Scientist: What is the target here, and where does the binder sit? These are the two starting chains.
Target: MKASKILSALAVASTLTAFPLSASASLNHAQQSSLLSGTMYEAPARAHNIDPLLLYSVALAESAWRGANDGEIQPWPYTLRVVSEPGNYQPDLSAAQSELQGYLERYTSIDIGLMQVNSRYHGHRVSSLAELLIPEKNLLVGAEILRETIDSAPNDLQLGIGRYHHWSDEVRARSYGARILAIYNNLLQVLK
Starting binder: MKTIPQKLTEYYEELSEKHKDVLEEVMKKHGVSFDRVVAKAVLFAGPDETPEEIKEKLEEYLK

Folding the sequences together gives this model.
Amino acid sequence: MKASKILSALAVASTLTAFPLSASASLNHAQQSSLLSGTMYEAPARAHNIDPLLLYSVALAESAWRGANDGEIQPWPYTLRVVSEPGNYQPDLSAAQSELQGYLERYTSIDIGLMQVNSRYHGHRVSSLAELLIPEKNLLVGAEILRETIDSAPNDLQLGIGRYHHWSDEVRARSYGARILAIYNNLLQVLK
Amino acid sequence: MKTIPQKLTEYYEELSEKHKDVLEEVMKKHGVSFDRVVAKAVLFAGPDETPEEIKEKLEEYLK
């Protein structure tokens, strides 16, 4: 009789899954404040309650470029992509604006800037698509989208992150989400 | 004091040299450029991962 109550207590105590899930859901707030402090990622991320390191991880996955002359690997603000062409990396804002104008004459779906914000699905978020070539504006819009996709799957962070890139295709969304979380975890080690 | 891009670039170069044989194998198998394979490996490979683990991650993301 008392042995069954002890086993029931141990089974209830095994709700440690709630603690690990809660720790996992908040695991990055303290690290968030220290690793990306002072960067342009901090304010846009905080505006939408996103871990700046998560925002940086997405920006890396979307627009990382080394540059033409063995430059440093970083998210690149002057990045344009369409399905039918290679990624297009421009040296400055003026050159990128010219390329965007050319793409707009030929394409309706263009991924723009640091977060690769799509013109067809997200163009309504800005007054002009050229605004998405401005780094701080792109990050703010990208963080807004990422917050919305995370909130669409509040109990499944991997799926929510993945929906940033693949809203309706769950298999592809989970693959993307896993990639972002892997980048995130590597950055925790590399940037400390 | 190193910047974030400097730290990432150093990590990328260290990882690329450490796993050169695996990266060359994957490039040959899939017909992809060095920059595409190496950038993906650096961005999501941990410092303690084995050549086999890195190869598995690359195969998953190249398909």

Colleague: The target is a lytic transglycosylase catalytic domain from an unclassified Halomonas; enzymes of this family cleave the peptidoglycan of bacterial cell walls. All structures and binding effects discussed here are computed, not measured. The site is a largely nonpolar surface built from the target's Leu36, Tyr56, Leu60, Ile183, Val190 and Leu191, with Ala64, Trp65 and Ile73 in nearby loops and the charged Arg66 and Arg179 at its edges. The binder is a 63-residue minibinder with three helices. Helix 1 and helix 2 supply most of the modelled contacts, and helix 3 reaches Arg179 through Tyr61.

Scientist: The first variant pairs K7I on helix 1 with K40A on helix 2. How does it do?

Colleague: Predicted binding is sharply reduced, so the starting design remains the baseline. There, binder Lys7 lies along the target's Leu191 and its side chain hydrogen-bonds to that residue's backbone, while Lys40 only grazes Arg179. The variant yields no reliable pose, so its new contacts can't be read. Isoleucine cannot make the lysine's hydrogen bond, which may matter, but two changes arrive together.

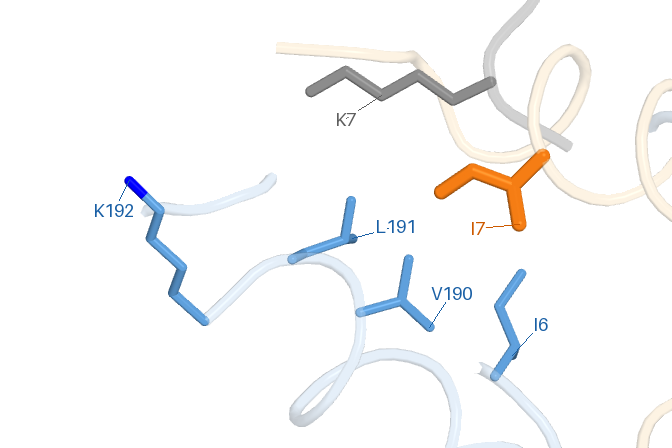
Close-up of K7I with the target's Ile6, Val190, Leu191 and Lys192 in blue, the old side chain in gray and the new one in orange. The close-ups each come from a single predicted structure, whose polar contacts are dashed; only those that persist from model to model count as bonds in the text.

Scientist: Next is Y12W alone, also on helix 1. Does a larger aromatic ring help?

Colleague: Predicted binding is essentially unchanged, and the baseline stays as it is. Tyr12 rests against the target's Arg66 and Ile73, and Trp12 does the same. One large aromatic side chain probably stands in for the other here. Elsewhere, binder Thr9 picks up Glu72 while Tyr61 loses Arg179.

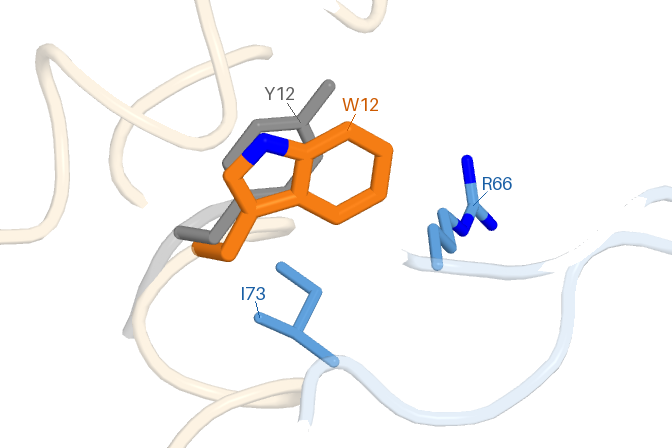
Close-up of Y12W with the target's Arg66 and Ile73.

Scientist: Now Y12W comes with L43N, which puts a polar side chain on helix 2. What happens?

Colleague: This variant underperforms the baseline in silico and is set aside. Leu43 nestles against the target's Leu60 and Ile183, and its backbone hydrogen-bonds to Asn186. Asn43 keeps Ile183 but trades the rest for a side-chain hydrogen bond to the backbone of Leu60. Trp12 now touches only Ile73. Since Y12W alone is neutral, suspicion falls on L43N, perhaps because a polar group suits this greasy spot poorly.

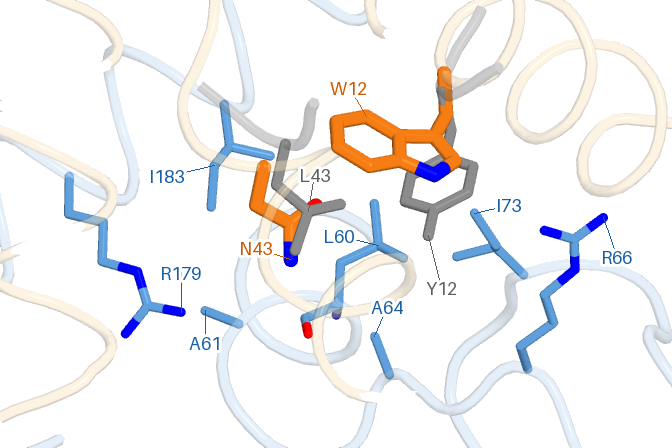
Close-up of L43N and Y12W with the target's Leu60, Ala61, Ala64, Arg66, Ile73, Arg179 and Ile183.

Scientist: What about K7I by itself, with Lys40 left in place?

Colleague: It is expected to reduce affinity strongly, and the baseline is kept. Again the model finds no dependable pose, so the lysine's contact with the target's Leu191 and its hydrogen bond to that backbone cannot be compared with anything new. This variant does isolate the change: K7I is enough for a large predicted loss without K40A. The likely reason is that isoleucine has no polar group to replace the lysine's bond.

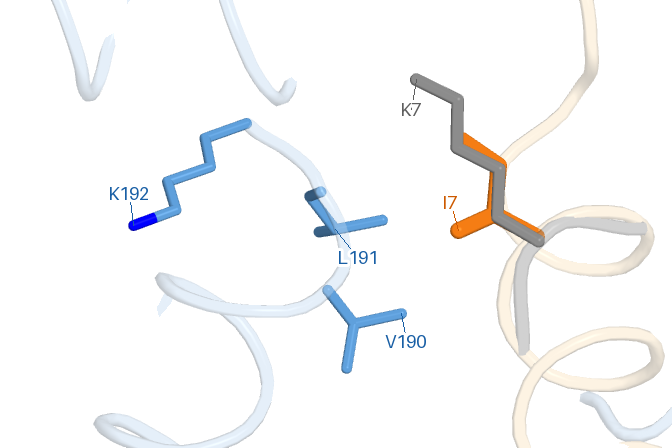
Close-up of K7I with the target's Val190, Leu191 and Lys192.

Scientist: Moving to helix 3, Y61N swaps an aromatic residue near the end of the binder for a small polar one. Is that a gain or a loss?

Colleague: The modelled interface improves, and Y61N is carried into the baseline. Tyr61 lies against the target's Arg179, whereas Asn61 scarcely meets it. Binder Asp35 gains a salt bridge with Arg66, but Leu8 loses Tyr56 and the backbone of Ala45 loses its hydrogen bond to Asn186. The new pairing of opposite charges may help, though such a mixed balance does not clearly explain the gain.

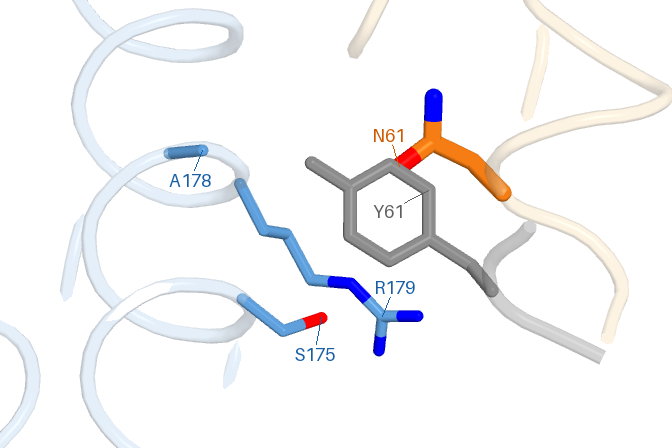
Close-up of Y61N with the target's Ser175, Ala178 and Arg179.

Scientist: On that new baseline, L8Y on helix 1 is combined with L43N on helix 2. How does the pair fare?

Colleague: Predicted binding falls a long way, and the pair is dropped. In the baseline, Leu8 packs against the target's Leu60 and Leu191, while Leu43 covers Leu60 and Ile183 and bonds through its backbone to Asn186. No trustworthy pose emerges for the variant. Both changes add polarity where the target is nonpolar, a plausible cause, but their shares cannot be separated.

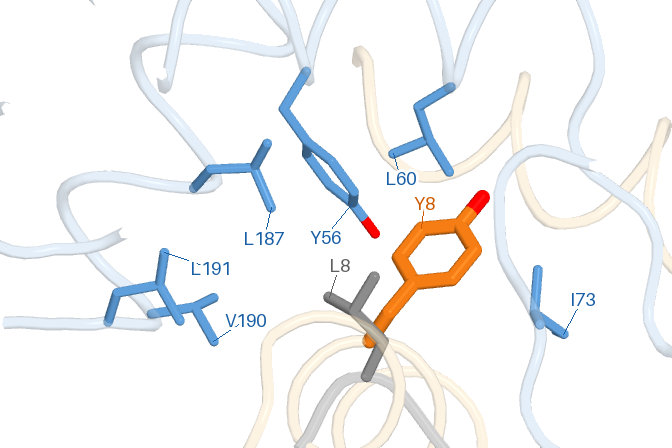
Close-up of L8Y with the target's Tyr56, Leu60, Ile73, Leu187, Val190 and Leu191.

Scientist: Then two neighboring tyrosines on helix 1 change together, Y11H and Y12G. Can the interface spare them?

Colleague: The variant outperforms the baseline in silico, so both changes are carried forward. His11 still packs on the target's Val190, as Tyr11 does. Gly12 has no lasting contact, giving up Arg66 and Ile73. Meanwhile the Ala45 backbone regains its hydrogen bond to Asn186, and binder Asn61 hydrogen-bonds to Arg179. Those polar gains may outweigh the lost tyrosine contact, but neither change can take the credit alone.

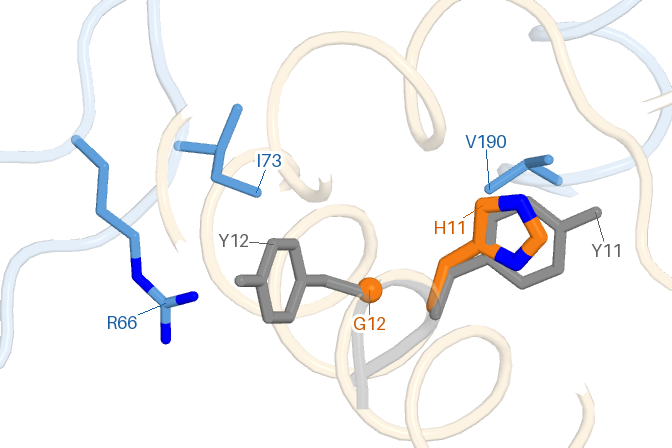
Close-up of Y11H and Y12G with the target's Arg66, Ile73 and Val190.

Scientist: Next, K7W and V42W bring in two tryptophans, one on helix 1 and one on helix 2. Does the extra bulk pay?

Colleague: It is expected to reduce affinity greatly, and the baseline holds. Lys7 makes its usual contact and hydrogen bond at the target's Leu191. Val42 sits against Ile73, with its backbone bonded to Asn186. The tryptophan variant gives no dependable pose. Two much larger side chains may simply not fit, and which one does more harm is unknown.

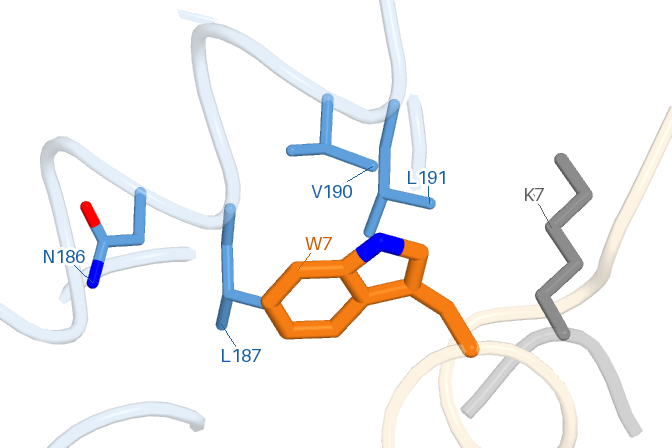
Close-up of K7W with the target's Asn186, Leu187, Val190 and Leu191.

Scientist: L43T and F44L trim two adjacent residues on helix 2. How much does size matter there?

Colleague: The modelled interface deteriorates badly, and the variant is not kept. Thr43 still reaches the target's Leu60 and Ile183, but the backbone hydrogen bond to Asn186 disappears. Phe44 packs on Arg179 and Ile183, whereas Leu44 makes only faint contact with Arg179 and Asn186. The smaller side chains probably fill this patch less well, with the blame shared between them.

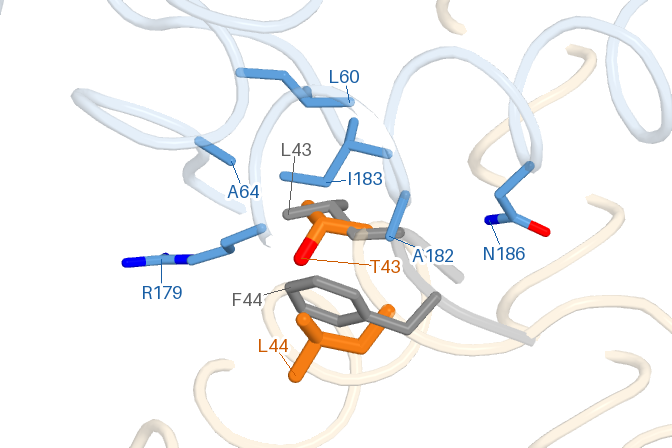
Close-up of L43T and F44L with the target's Leu60, Ala64, Arg179, Ala182, Ile183 and Asn186.

Scientist: I4L is a subtle change near the start of helix 1, and G46Y a drastic one in the loop after helix 2. What does the pair do?

Colleague: Predicted binding is much reduced, leaving the baseline in place. Ile4 touches the target's Leu36, Tyr56 and Leu191, and the Gly46 backbone hydrogen-bonds to Asn186. The variant has no pose worth reading. Tyrosine's bulk in place of glycine may disturb the loop, but I4L is not tested alone, so it cannot be cleared.

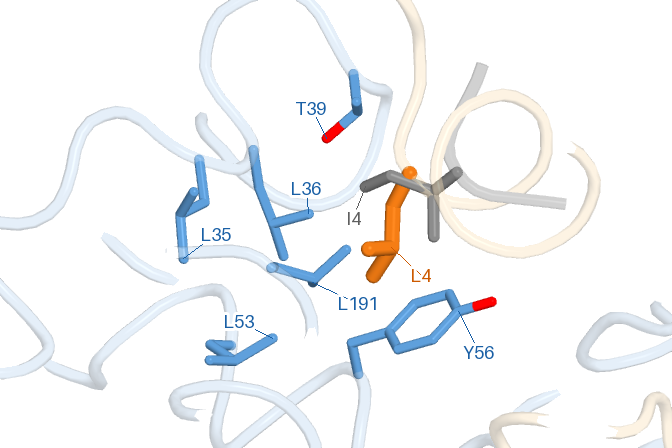
Close-up of I4L with the target's Leu35, Leu36, Thr39, Leu53, Tyr56 and Leu191.

Scientist: Position 4 changes again, now as I4W with Q6N. Does an aromatic residue work there?

Colleague: This one falls far short of the baseline in silico and is rejected. Trp4 meets the target's Tyr41 and Tyr56, whereas Ile4 covers Leu36, Tyr56 and Leu191. Residue 6 hardly meets Glu72 either way. Binder Pro5 also loses Glu72 and Gln74, though Val38 gains Arg66. The larger tryptophan probably doesn't fit the isoleucine's place, but Q6N comes along with it.

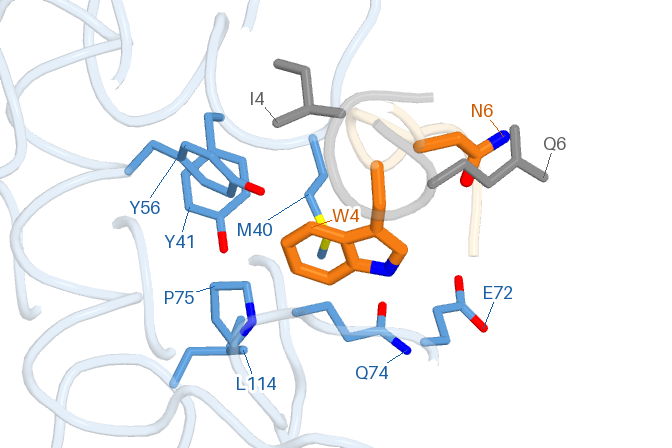
Close-up of I4W and Q6N, with the old binder laid onto the new pose and the target's Met40, Tyr41, Tyr56, Glu72, Gln74, Pro75 and Leu114 drawn.

Scientist: T9S and H11I are both on helix 1. The first keeps a hydroxyl and the second removes a polar ring. What is the effect?

Colleague: Affinity is expected to drop heavily, so the baseline is unchanged. The binder shifts in the model. The Thr9 side chain hydrogen-bonds to the backbone of the target's Ile73, but Ser9 bonds to that of Gly71. Ile11 only skims Val190, which His11 packs against. Lys7 loses its hydrogen bond at Leu191, and Ile4 loses Leu36. Losing that lysine bond may be costly, but the two changes cannot be told apart.

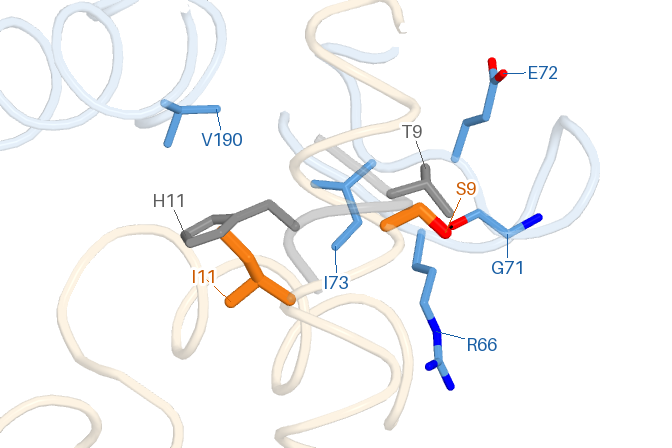
Close-up of T9S and H11I with the target's Arg66, Gly71, Glu72, Ile73 and Val190.

Scientist: Next, A39L enlarges a small residue on helix 2, and E60K reverses a charge on helix 3. Where does that lead?

Colleague: Predicted binding is improved, and both changes join the baseline. Ala39 sits on the target's Ile73, while Leu39 reaches Ala64 and Trp65, and binder Leu8 picks up Ile73. Glu60 barely meets Arg179, and Lys60 has no steady contact. The hydrogen bond from Asn61 to Arg179 is lost. The larger nonpolar leucine is a reasonable explanation, though E60K is never separated from it.

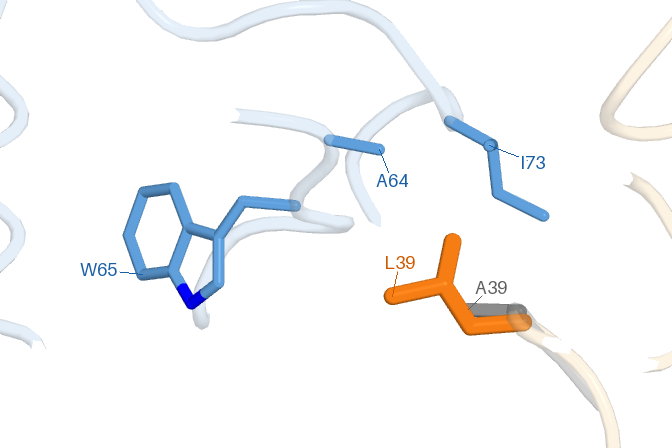
Close-up of A39L with the target's Ala64, Trp65 and Ile73.

Scientist: G12W brings an aromatic residue back to position 12, along with K40A. Does it find a partner this time?

Colleague: It doesn't, and the variant underperforms the baseline, which stays. Neither position has a steady target contact before or after. The one recorded difference is that binder Leu8 loses the target's Tyr56. Exposing a large nonpolar ring without a partner may be unhelpful, but the contacts explain little, and K40A could contribute.

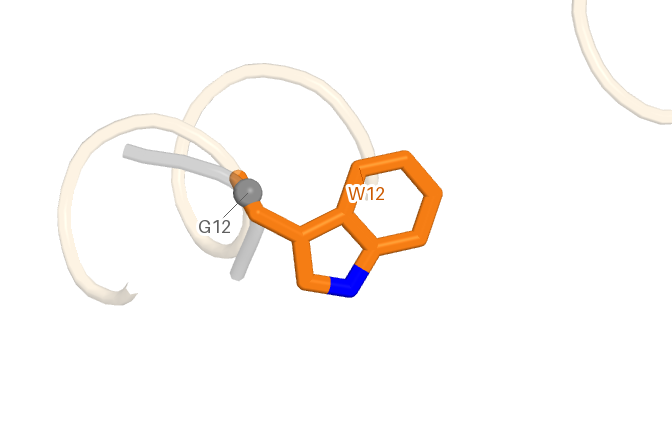
Close-up of G12W, where no target residue is close enough to be drawn.

Scientist: Last, E13H on helix 1 goes with L39I on helix 2. Is leucine special at position 39?

Colleague: Apparently not: predicted binding is about level, and the baseline is retained. Ile39 holds the target's Ala64 and Trp65 as Leu39 does, and adds Ile73. Residue 13 only brushes Arg66, whether glutamate or histidine. Two nonpolar side chains of similar size probably serve equally well here.

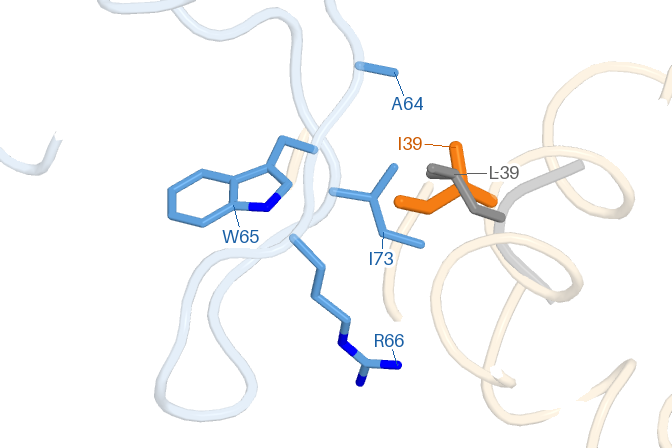
Close-up of L39I with the target's Ala64, Trp65, Arg66 and Ile73.

Scientist: Which design comes out on top?

Colleague: The best is the variant that adds A39L and E60K to Y61N, Y11H and Y12G. Its predicted binding is far better than the starting design's, and its modelled interface is confident. Whether it really binds is unknown.
Final binder: MKTIPQKLTEHGEELSEKHKDVLEEVMKKHGVSFDRVVLKAVLFAGPDETPEEIKEKLEKNLK

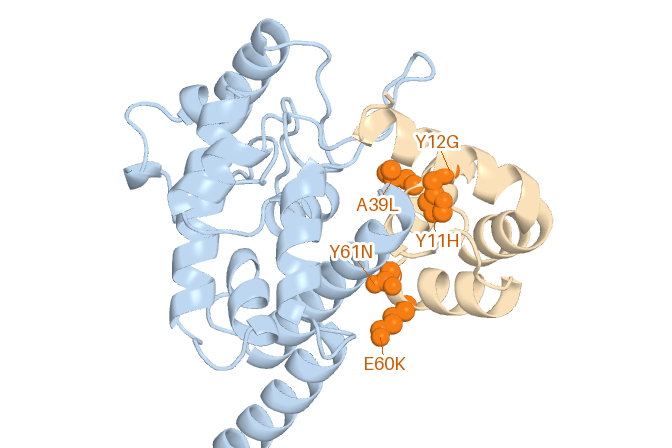
The whole final complex, with the target in pale blue, the binder in pale orange and the side chains that differ from the start as orange spheres.

Scientist: So what does this target want from a binder?

Colleague: The predictions favor a nonpolar core with a few well-placed hydrogen bonds. On helix 1, Ile4 and Leu8 cover the target's Leu36, Tyr56, Leu60 and Leu191. Leucine or tryptophan at 4 and tyrosine at 8 appear only in losing pairs, so caution is wiser than a firm rule. Lysine at 7 has the clearest support, because K7I fails alone. Thr9 offers a hydrogen bond to the backbone of Ile73, and position 11 seems to accept tyrosine or histidine against Val190, with isoleucine doubtful.

On helix 2, the predictions favor leucine or isoleucine at 39, valine at 42, leucine at 43 and phenylalanine at 44. Asparagine or threonine at 43 goes with losses every time, always beside another change. The backbones of residues 42, 43, 45 and 46 all bond to the target's Asn186, so bulk at 42 or 46 looks risky, though neither is tested alone. At the edges, position 12 needs no contact, and asparagine at 61 is favored over tyrosine for reasons the contacts leave unclear.